Nanobody variants against a DUF433 domain-containing protein

The target is a DUF433 domain-containing protein from Verrucomicrobiota: MPTVVQSCRIEADHAALLSRQAKRRHLEVSTLSSLYLKEKAVEEEFPGIGFRDSAGGREACLQGHRVAVWEVVDVHQEVKTIAKTADYFRWPPALVRCALAYAKAYPKEIEQQREAEAGA

The starting nanobody, numbered sequentially along its chain: QWQLVESGGGLVQAGGSLRLSCTASGFDFRLNRMGWYRQTAGNEREWVAFINLQSRTKYADSVKGRFTISRDNAKNTVYLQMNSLKPEDTAVYYCATHRAGRPSEISWGQGTPVTVSS

Computed backbone of the complex, before any changes:
């Protein structure tokens, strides 16, 4: 994916906060800033999607659940319908639709994570 | 109730082949990821092979090119074809199942012993 540079001014107190958070996580400030921008923008576009660390890296998940988006895709491909997928997870169908909407927008990310499940 | 039953173990000379089977009873396991593990006395269980819901496979480096995992969902059975066996492959072999999206729910078989004589 091509990258671009985005520039903004931030208050010094907020820059200090980012620096402390980056240090605690052993990340460069620029890396952490890029991560926060991506995740917040995605969370605004896909309400109910969050992110977590996993053995295969940072992955999209259903906020408040121990289920990654790629795992919902796995089940959906086997049972074929949103209704059966929702029954499997014991979820309302809206949560399944949320995960599948994310997967439709980011299909290569999701396929890469499904491939990594056996290698992680 | 789920049961996993391994079969096909035994004694074989080095260079020989065995085919292990693991059959689930109870219900269709299309929604399960399947794996084979092995254990020698005094050691932790070692992962050997894995097959996901779409039959994508992965293998431990020590068995690549010699072992093949496969599944037959109609028979609720996973197989491990073991070729070019070495004395180092001697172990008790276990199958395991993991429901998709529920990784903490692991079920194990009782194991089938494999002995490879030199």
């Amino acid at each position: 994916m091509p990258t671009v540079v985005q520039s903004c001014r931030i208050e010094a107190d907020h820059a200090a906060l980012l620096s402390r958070q980056a240090k605690r996580r052993h990340l460069e400030v620029s890396t952490l800033s890029s991560l926060y921008l991506k995740e917040k923008a995605v969370e605004e576009e896909f309400p109910g999607i969050g992110f977590r660390d996993s053995a295969g890296g940072r992955e999209a998940c259903l906020q408040g659940h121990r289920v990654a988006v790629w795992e919902v895709v796995d089940v959906h491909q086997e049972v074929k319908t949103i209704a059966k997928t929702a029954d499997y997870f014991r979820w309302p169908p809206a949560l399944v639709r949320c995960a599948l909407a994310y997967a439709k927008a980011y299909p290569k990310e999701i396929e890469q994570q499904r491939e990594a499940e056996a290698g992680a | 109730q789920w049961q996993l039953v391994e079969s096909g173990g035994g004694l074989v000379q080095a260079g020989g082949s065995l085919r292990l089977s693991c059959t689930a009873s109870g219900f269709d396991f299309r929604l399960n990821r399947m794996g084979w593990y092995r254990q020698t006395a005094g050691n932790e269980r070692e992962w050997v092979a894995f097959i996901n819901l779409q039959s994508r496979t992965k293998y431990a480096d020590s068995v690549k090119g010699r072992f093949t995992i496969s599944r037959d969902n109609a028979k609720n059975t996973v197989y491990l074809q073991m070729n070019s066996l070495k004395p180092e492959d001697t172990a008790v072999y276990y199958c395991a199942t993991h429901r998709a999206g529920r990784p903490s729910e692991i079920s194990w078989g009782q194991g089938t012993p494999v002995t490879v004589s030199s």

All structures and effects on binding here come from computed models of the complex, not from measurements.

What does R56V+K58W do to the starting nanobody? It ranks lower, so the start remains the baseline. In CDR2, R56 forms salt bridges with target E111 and E115, while K58 rests against target A118 and G119. The variant cannot be placed reliably, but removing two positive charges near an acidic helix plausibly costs it.

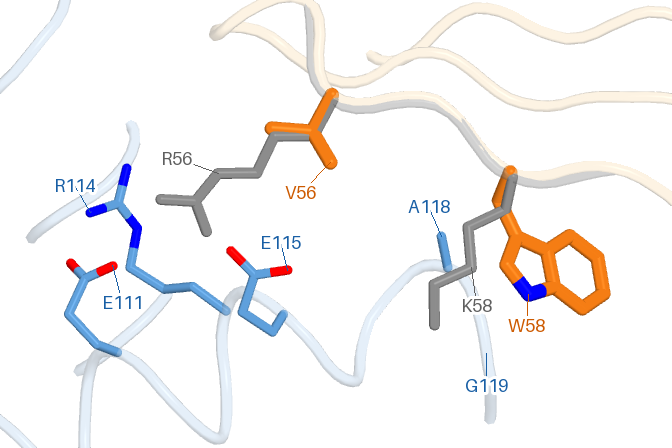
R56V+K58W laid onto the earlier pose, with old side chains gray, new ones orange, and target E111, R114, E115, A118 and G119 blue. Dashes in these pictures mark polar contacts in a single prediction; the description keeps to bonds found in a majority of the models.

How does R99K+S104D, in CDR3, fare? It brings a large predicted gain and becomes the baseline. Binder S104 has no steady partner, whereas D104 forms a salt bridge with target R66. Either side chain at 99 only grazes target Y88. The new charge pair is the likelier cause, though neither swap is tested alone.

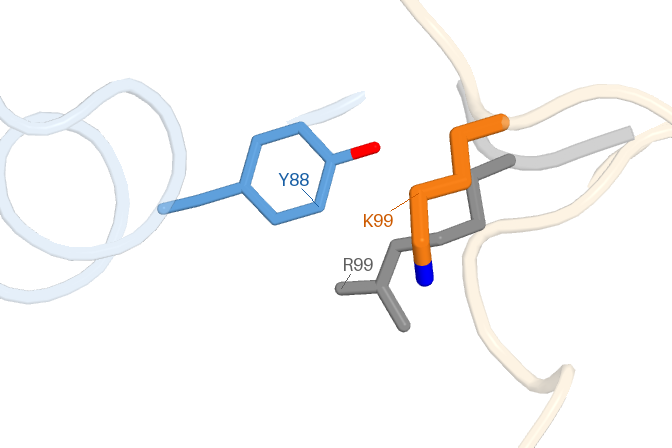
R99K beside target Y88.

What follows from L31V+D104K? The variant ranks far lower and has no dependable pose. In CDR1, L31 nestles against target E78, V79 and Y88, which a shorter valine may struggle to reach. Lysine at 104 would bring a like charge toward target R66. Either swap could be responsible.

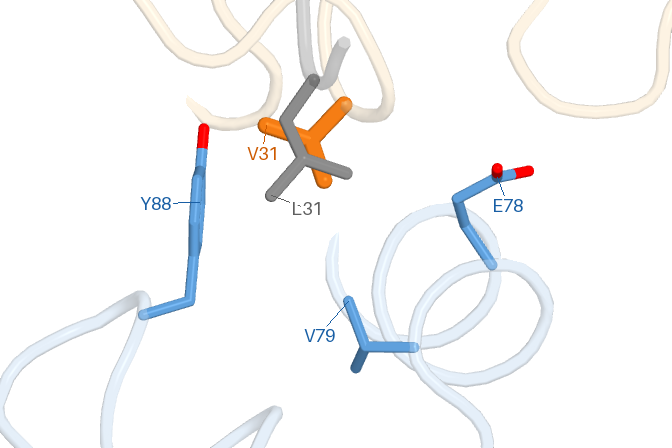
L31V with target E78, V79 and Y88.

Does N52D in CDR2 help or hurt? It gives a predicted loss. Binder N52 just brushes target E117, while D52 pairs with target R114 but also sits near the acidic D74. Binder R33 and F50 both lose their contacts with target E117. Repulsion and disturbed neighbours seem to outweigh the added salt bridge.

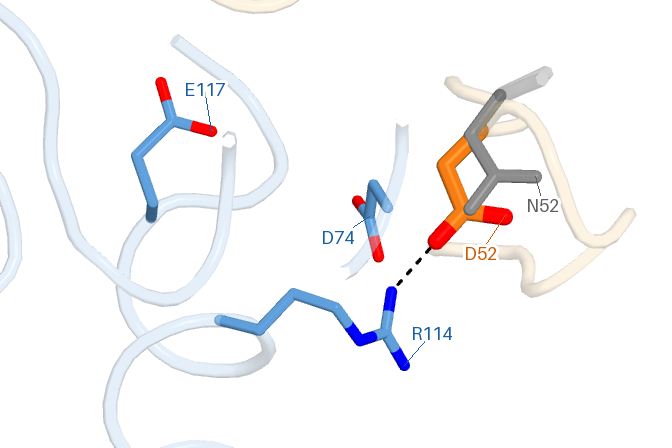
N52D among target D74, R114 and E117.

What about G101N in CDR3? The predicted loss is large. The backbone of binder G101 hydrogen-bonds to target E71, and with asparagine the models settle on no clear arrangement. Glycine permits close approaches and unusual backbone angles, so this spot may have no room for a side chain.

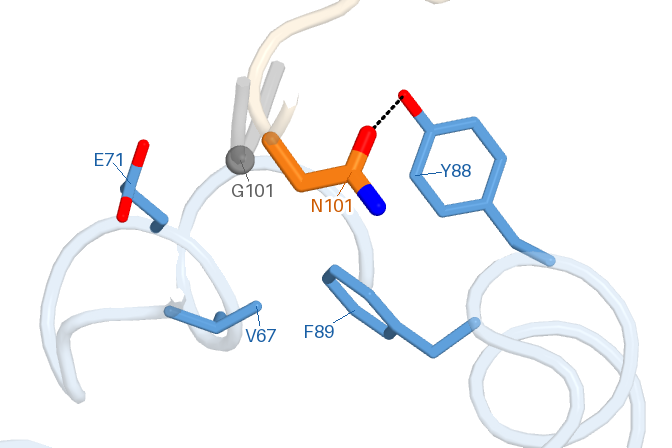
G101N near target V67, E71, Y88 and F89.

Where does F50I rank? Lower than the baseline. The ring of F50, in CDR2, lies against target E117 and A118, but isoleucine touches only A118. The smaller, branched side chain appears to cover less of the target's tail.

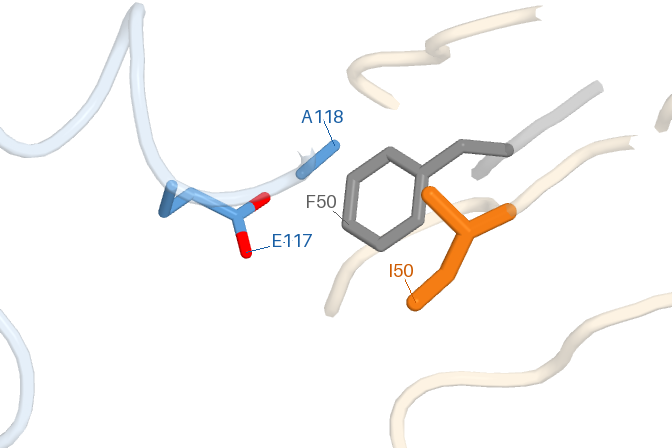
F50I beside target E117 and A118.

How does F50K+R56Y compare? It ranks far lower. Binder K50 gains a salt bridge with target E117, and Y56 hydrogen-bonds to target E111 while leaning on R114 and E115. However, target D74 loses its baseline salt bridges to binder R33 and R56, and R33 also leaves target W70. The new contacts apparently do not repay those given up.

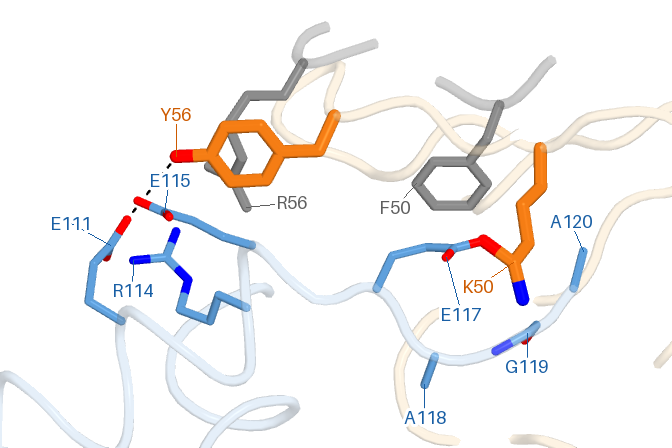
F50K+R56Y with target E111, R114, E115 and E117 through A120.

And F50D on its own? A large predicted loss follows, with the nanobody's placement uncertain. Aspartate removes the ring that covers target E117 and A118 and would put a negative charge beside E117, probably trading packing for repulsion.

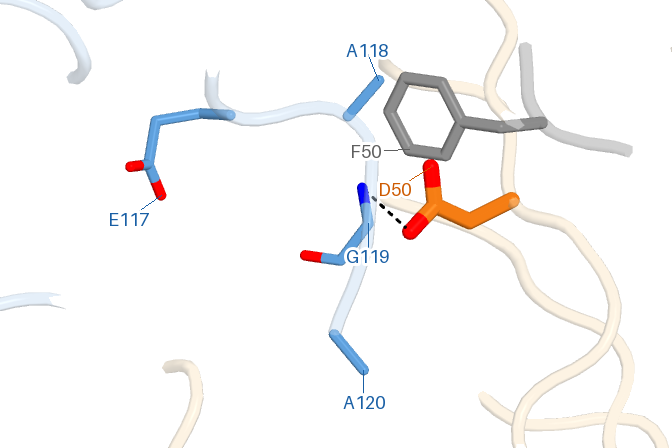
F50D near target E117, A118, G119 and A120.

What is the effect of K99I+D104Q? This variant ranks far lower and yields no trustworthy complex. Binder K99 has only a glancing contact with target Y88, whereas D104 has a salt bridge with target R66 that neutral glutamine cannot keep. That points toward the lost charge, although isoleucine may also disturb the loop.

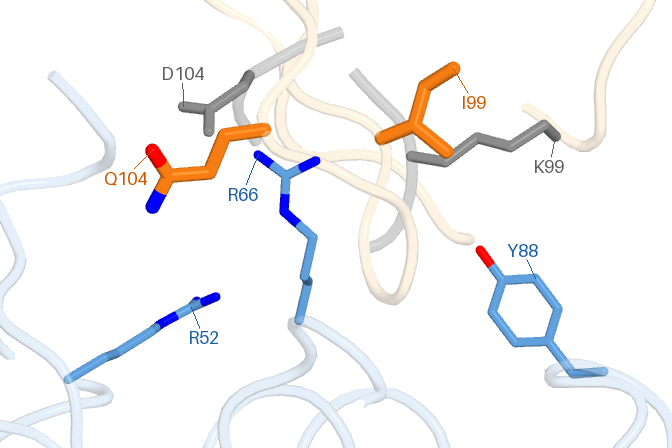
K99I+D104Q with target R52, R66 and Y88.

What happens with R102F in CDR3? It ranks higher and is carried forward with R99K+S104D as the baseline. Binder R102 scarcely meets target E71, while F102 packs against target F89. An aromatic ring likely suits this nonpolar neighbour better than a charged, lightly engaged arginine.

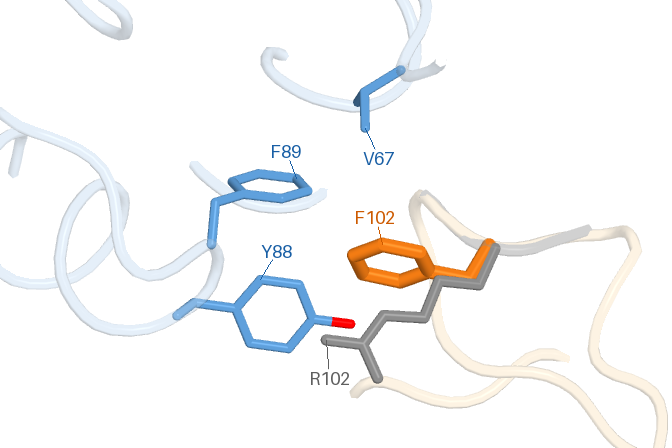
R102F beside target V67, Y88 and F89.

How does L31D+R56S do against this baseline? The result is a large predicted loss, with no reliable pose. Binder R56 now only skims target E115, but L31 still fits against target E78, V79 and Y88. An acid at that partly nonpolar spot, next to a glutamate, is the stronger suspect of the two swaps.

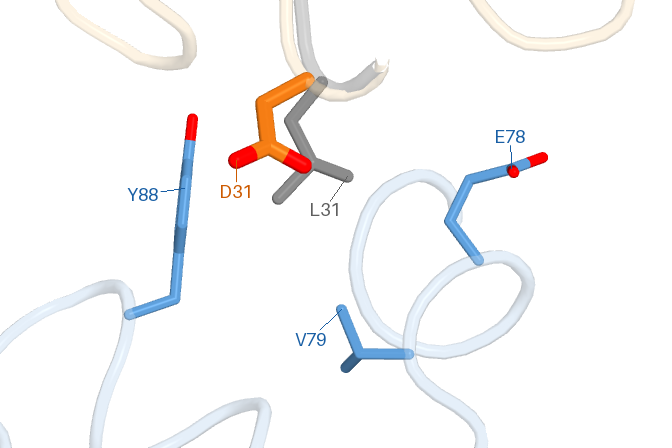
L31D laid onto the earlier pose, with target E78, V79 and Y88.

Where does R33Y+G101H land? It ranks far lower, and its position on the target is unresolved. In CDR1, R33 lies against target W70 and forms salt bridges with target E71 and D74, which tyrosine cannot reproduce. Histidine may also crowd the place where the binder's G101 backbone meets E71.

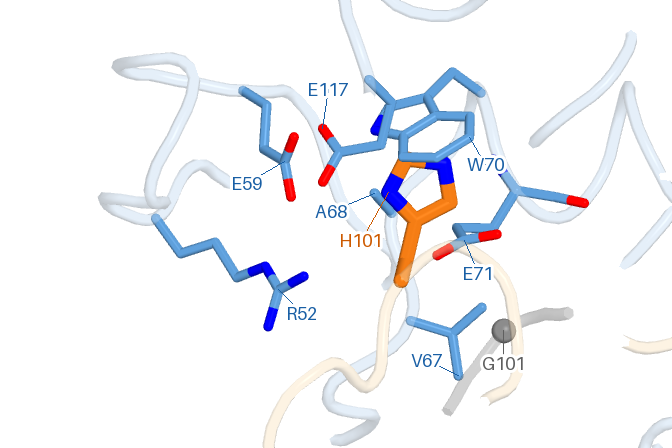
G101H laid onto the earlier pose, with target residues including V67, A68, W70 and E71.

What comes of Q54R+K99R? The ranking is about level, and the baseline stays. Binder Q54 hydrogen-bonds to target E78. R54 instead forms a salt bridge with target E115 and a hydrogen bond to the backbone of target R114, whose like charge is close. Binder position 99 loosens against target Y88, and binder K58 loses a hydrogen bond to the E115 backbone. These trades seem to cancel.

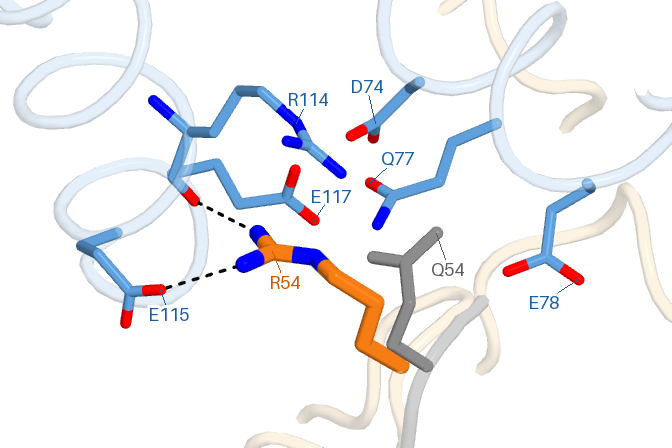
Q54R with target D74, Q77, E78, R114, E115 and E117.

Is R33V+N52D a predicted gain or loss? It is a predicted loss. Valine keeps none of binder R33's contacts with target W70, E71 and D74, and binder D52 again pairs with target R114 while sitting near D74. Binder R56 picks up a salt bridge with D74, which may soften the cost.

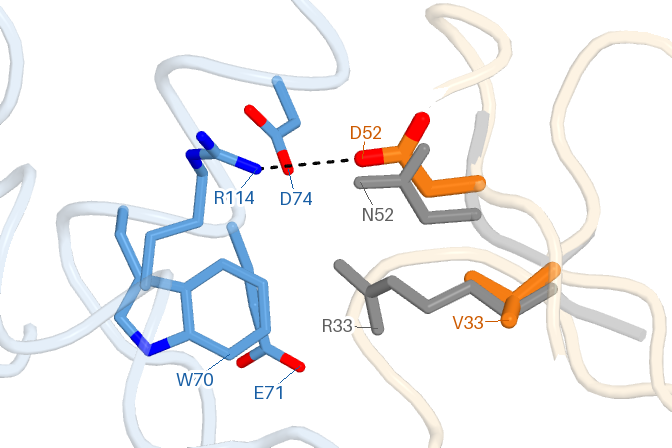
R33V+N52D among target W70, E71, D74 and R114.

What does R33N+A100L bring? A large predicted loss, and no convincing pose. Asparagine lacks the reach and charge that binder R33 offers target E71 and D74. Binder A100 hydrogen-bonds through its backbone to target Y88, an approach that leucine might obstruct. The two effects cannot be separated here.

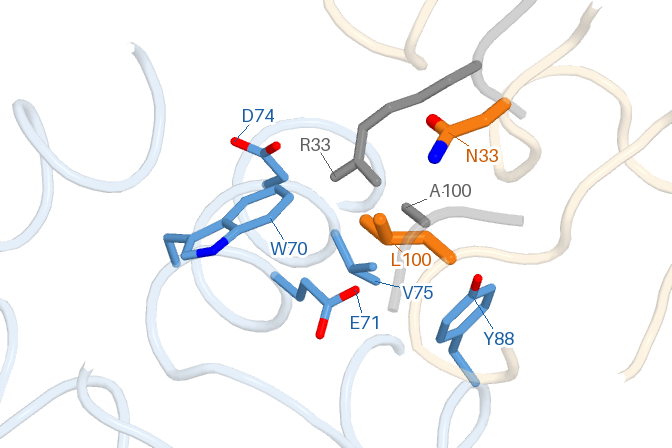
R33N+A100L with target W70, E71, D74, V75 and Y88.

How does F50W fare? It ranks lower. Where binder F50 sits against target E117 and A118, tryptophan makes only faint contact with A118 and G119. Binder Q54 adds a hydrogen bond to target R114, but this seems not to offset a poorer fit of the larger ring.

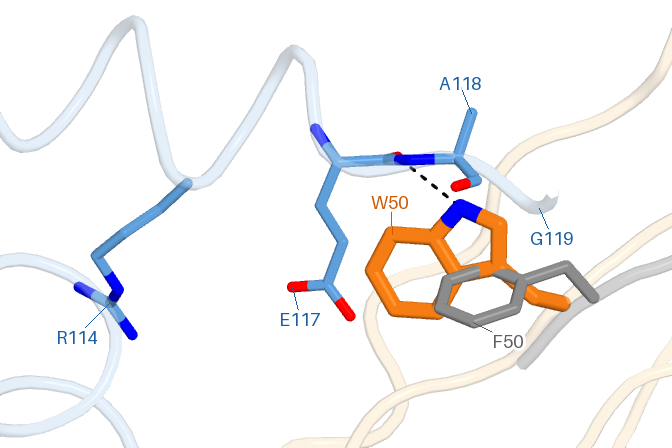
F50W near target R114, E117, A118 and G119.

The best design overall carries R99K+R102F+S104D and ranks far higher than the start, with moderate confidence in its predicted interface: QWQLVESGGGLVQAGGSLRLSCTASGFDFRLNRMGWYRQTAGNEREWVAFINLQSRTKYADSVKGRFTISRDNAKNTVYLQMNSLKPEDTAVYYCATHKAGFPDEISWGQGTPVTVSS

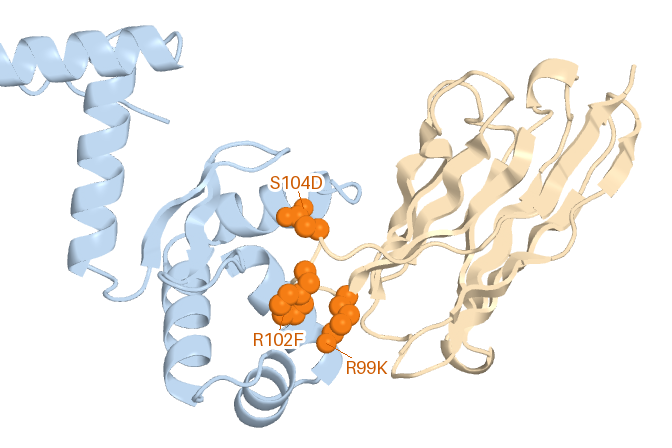
The final complex, with the target pale blue, the nanobody pale orange and the R99K+R102F+S104D side chains as orange spheres.

For this target, the predictions favor a binder that combines matched charges with well-sized nonpolar side chains. In CDR1, that means leucine at 31 against target E78, V79 and Y88, and arginine at 33 reaching target W70, E71 and D74. In CDR2, phenylalanine at 50 outranks smaller, larger and charged alternatives against target E117 and A118. In CDR3, the predictions favor small residues at 100 and 101, whose backbones bond to target Y88 and E71, and phenylalanine at 102 against target F89. Aspartate at 104 is favored together with lysine at 99, although its salt bridge to target R66 is not among the final model's contacts.

The predictions argue against an acid at binder 50 or 52 and asparagine at 101. Paired swaps also suggest avoiding a shorter or acidic residue at 31 and the loss of arginine at 33 or aspartate at 104. A new salt bridge brings no assured predicted gain when it comes with nearby repulsion or displaces existing contacts.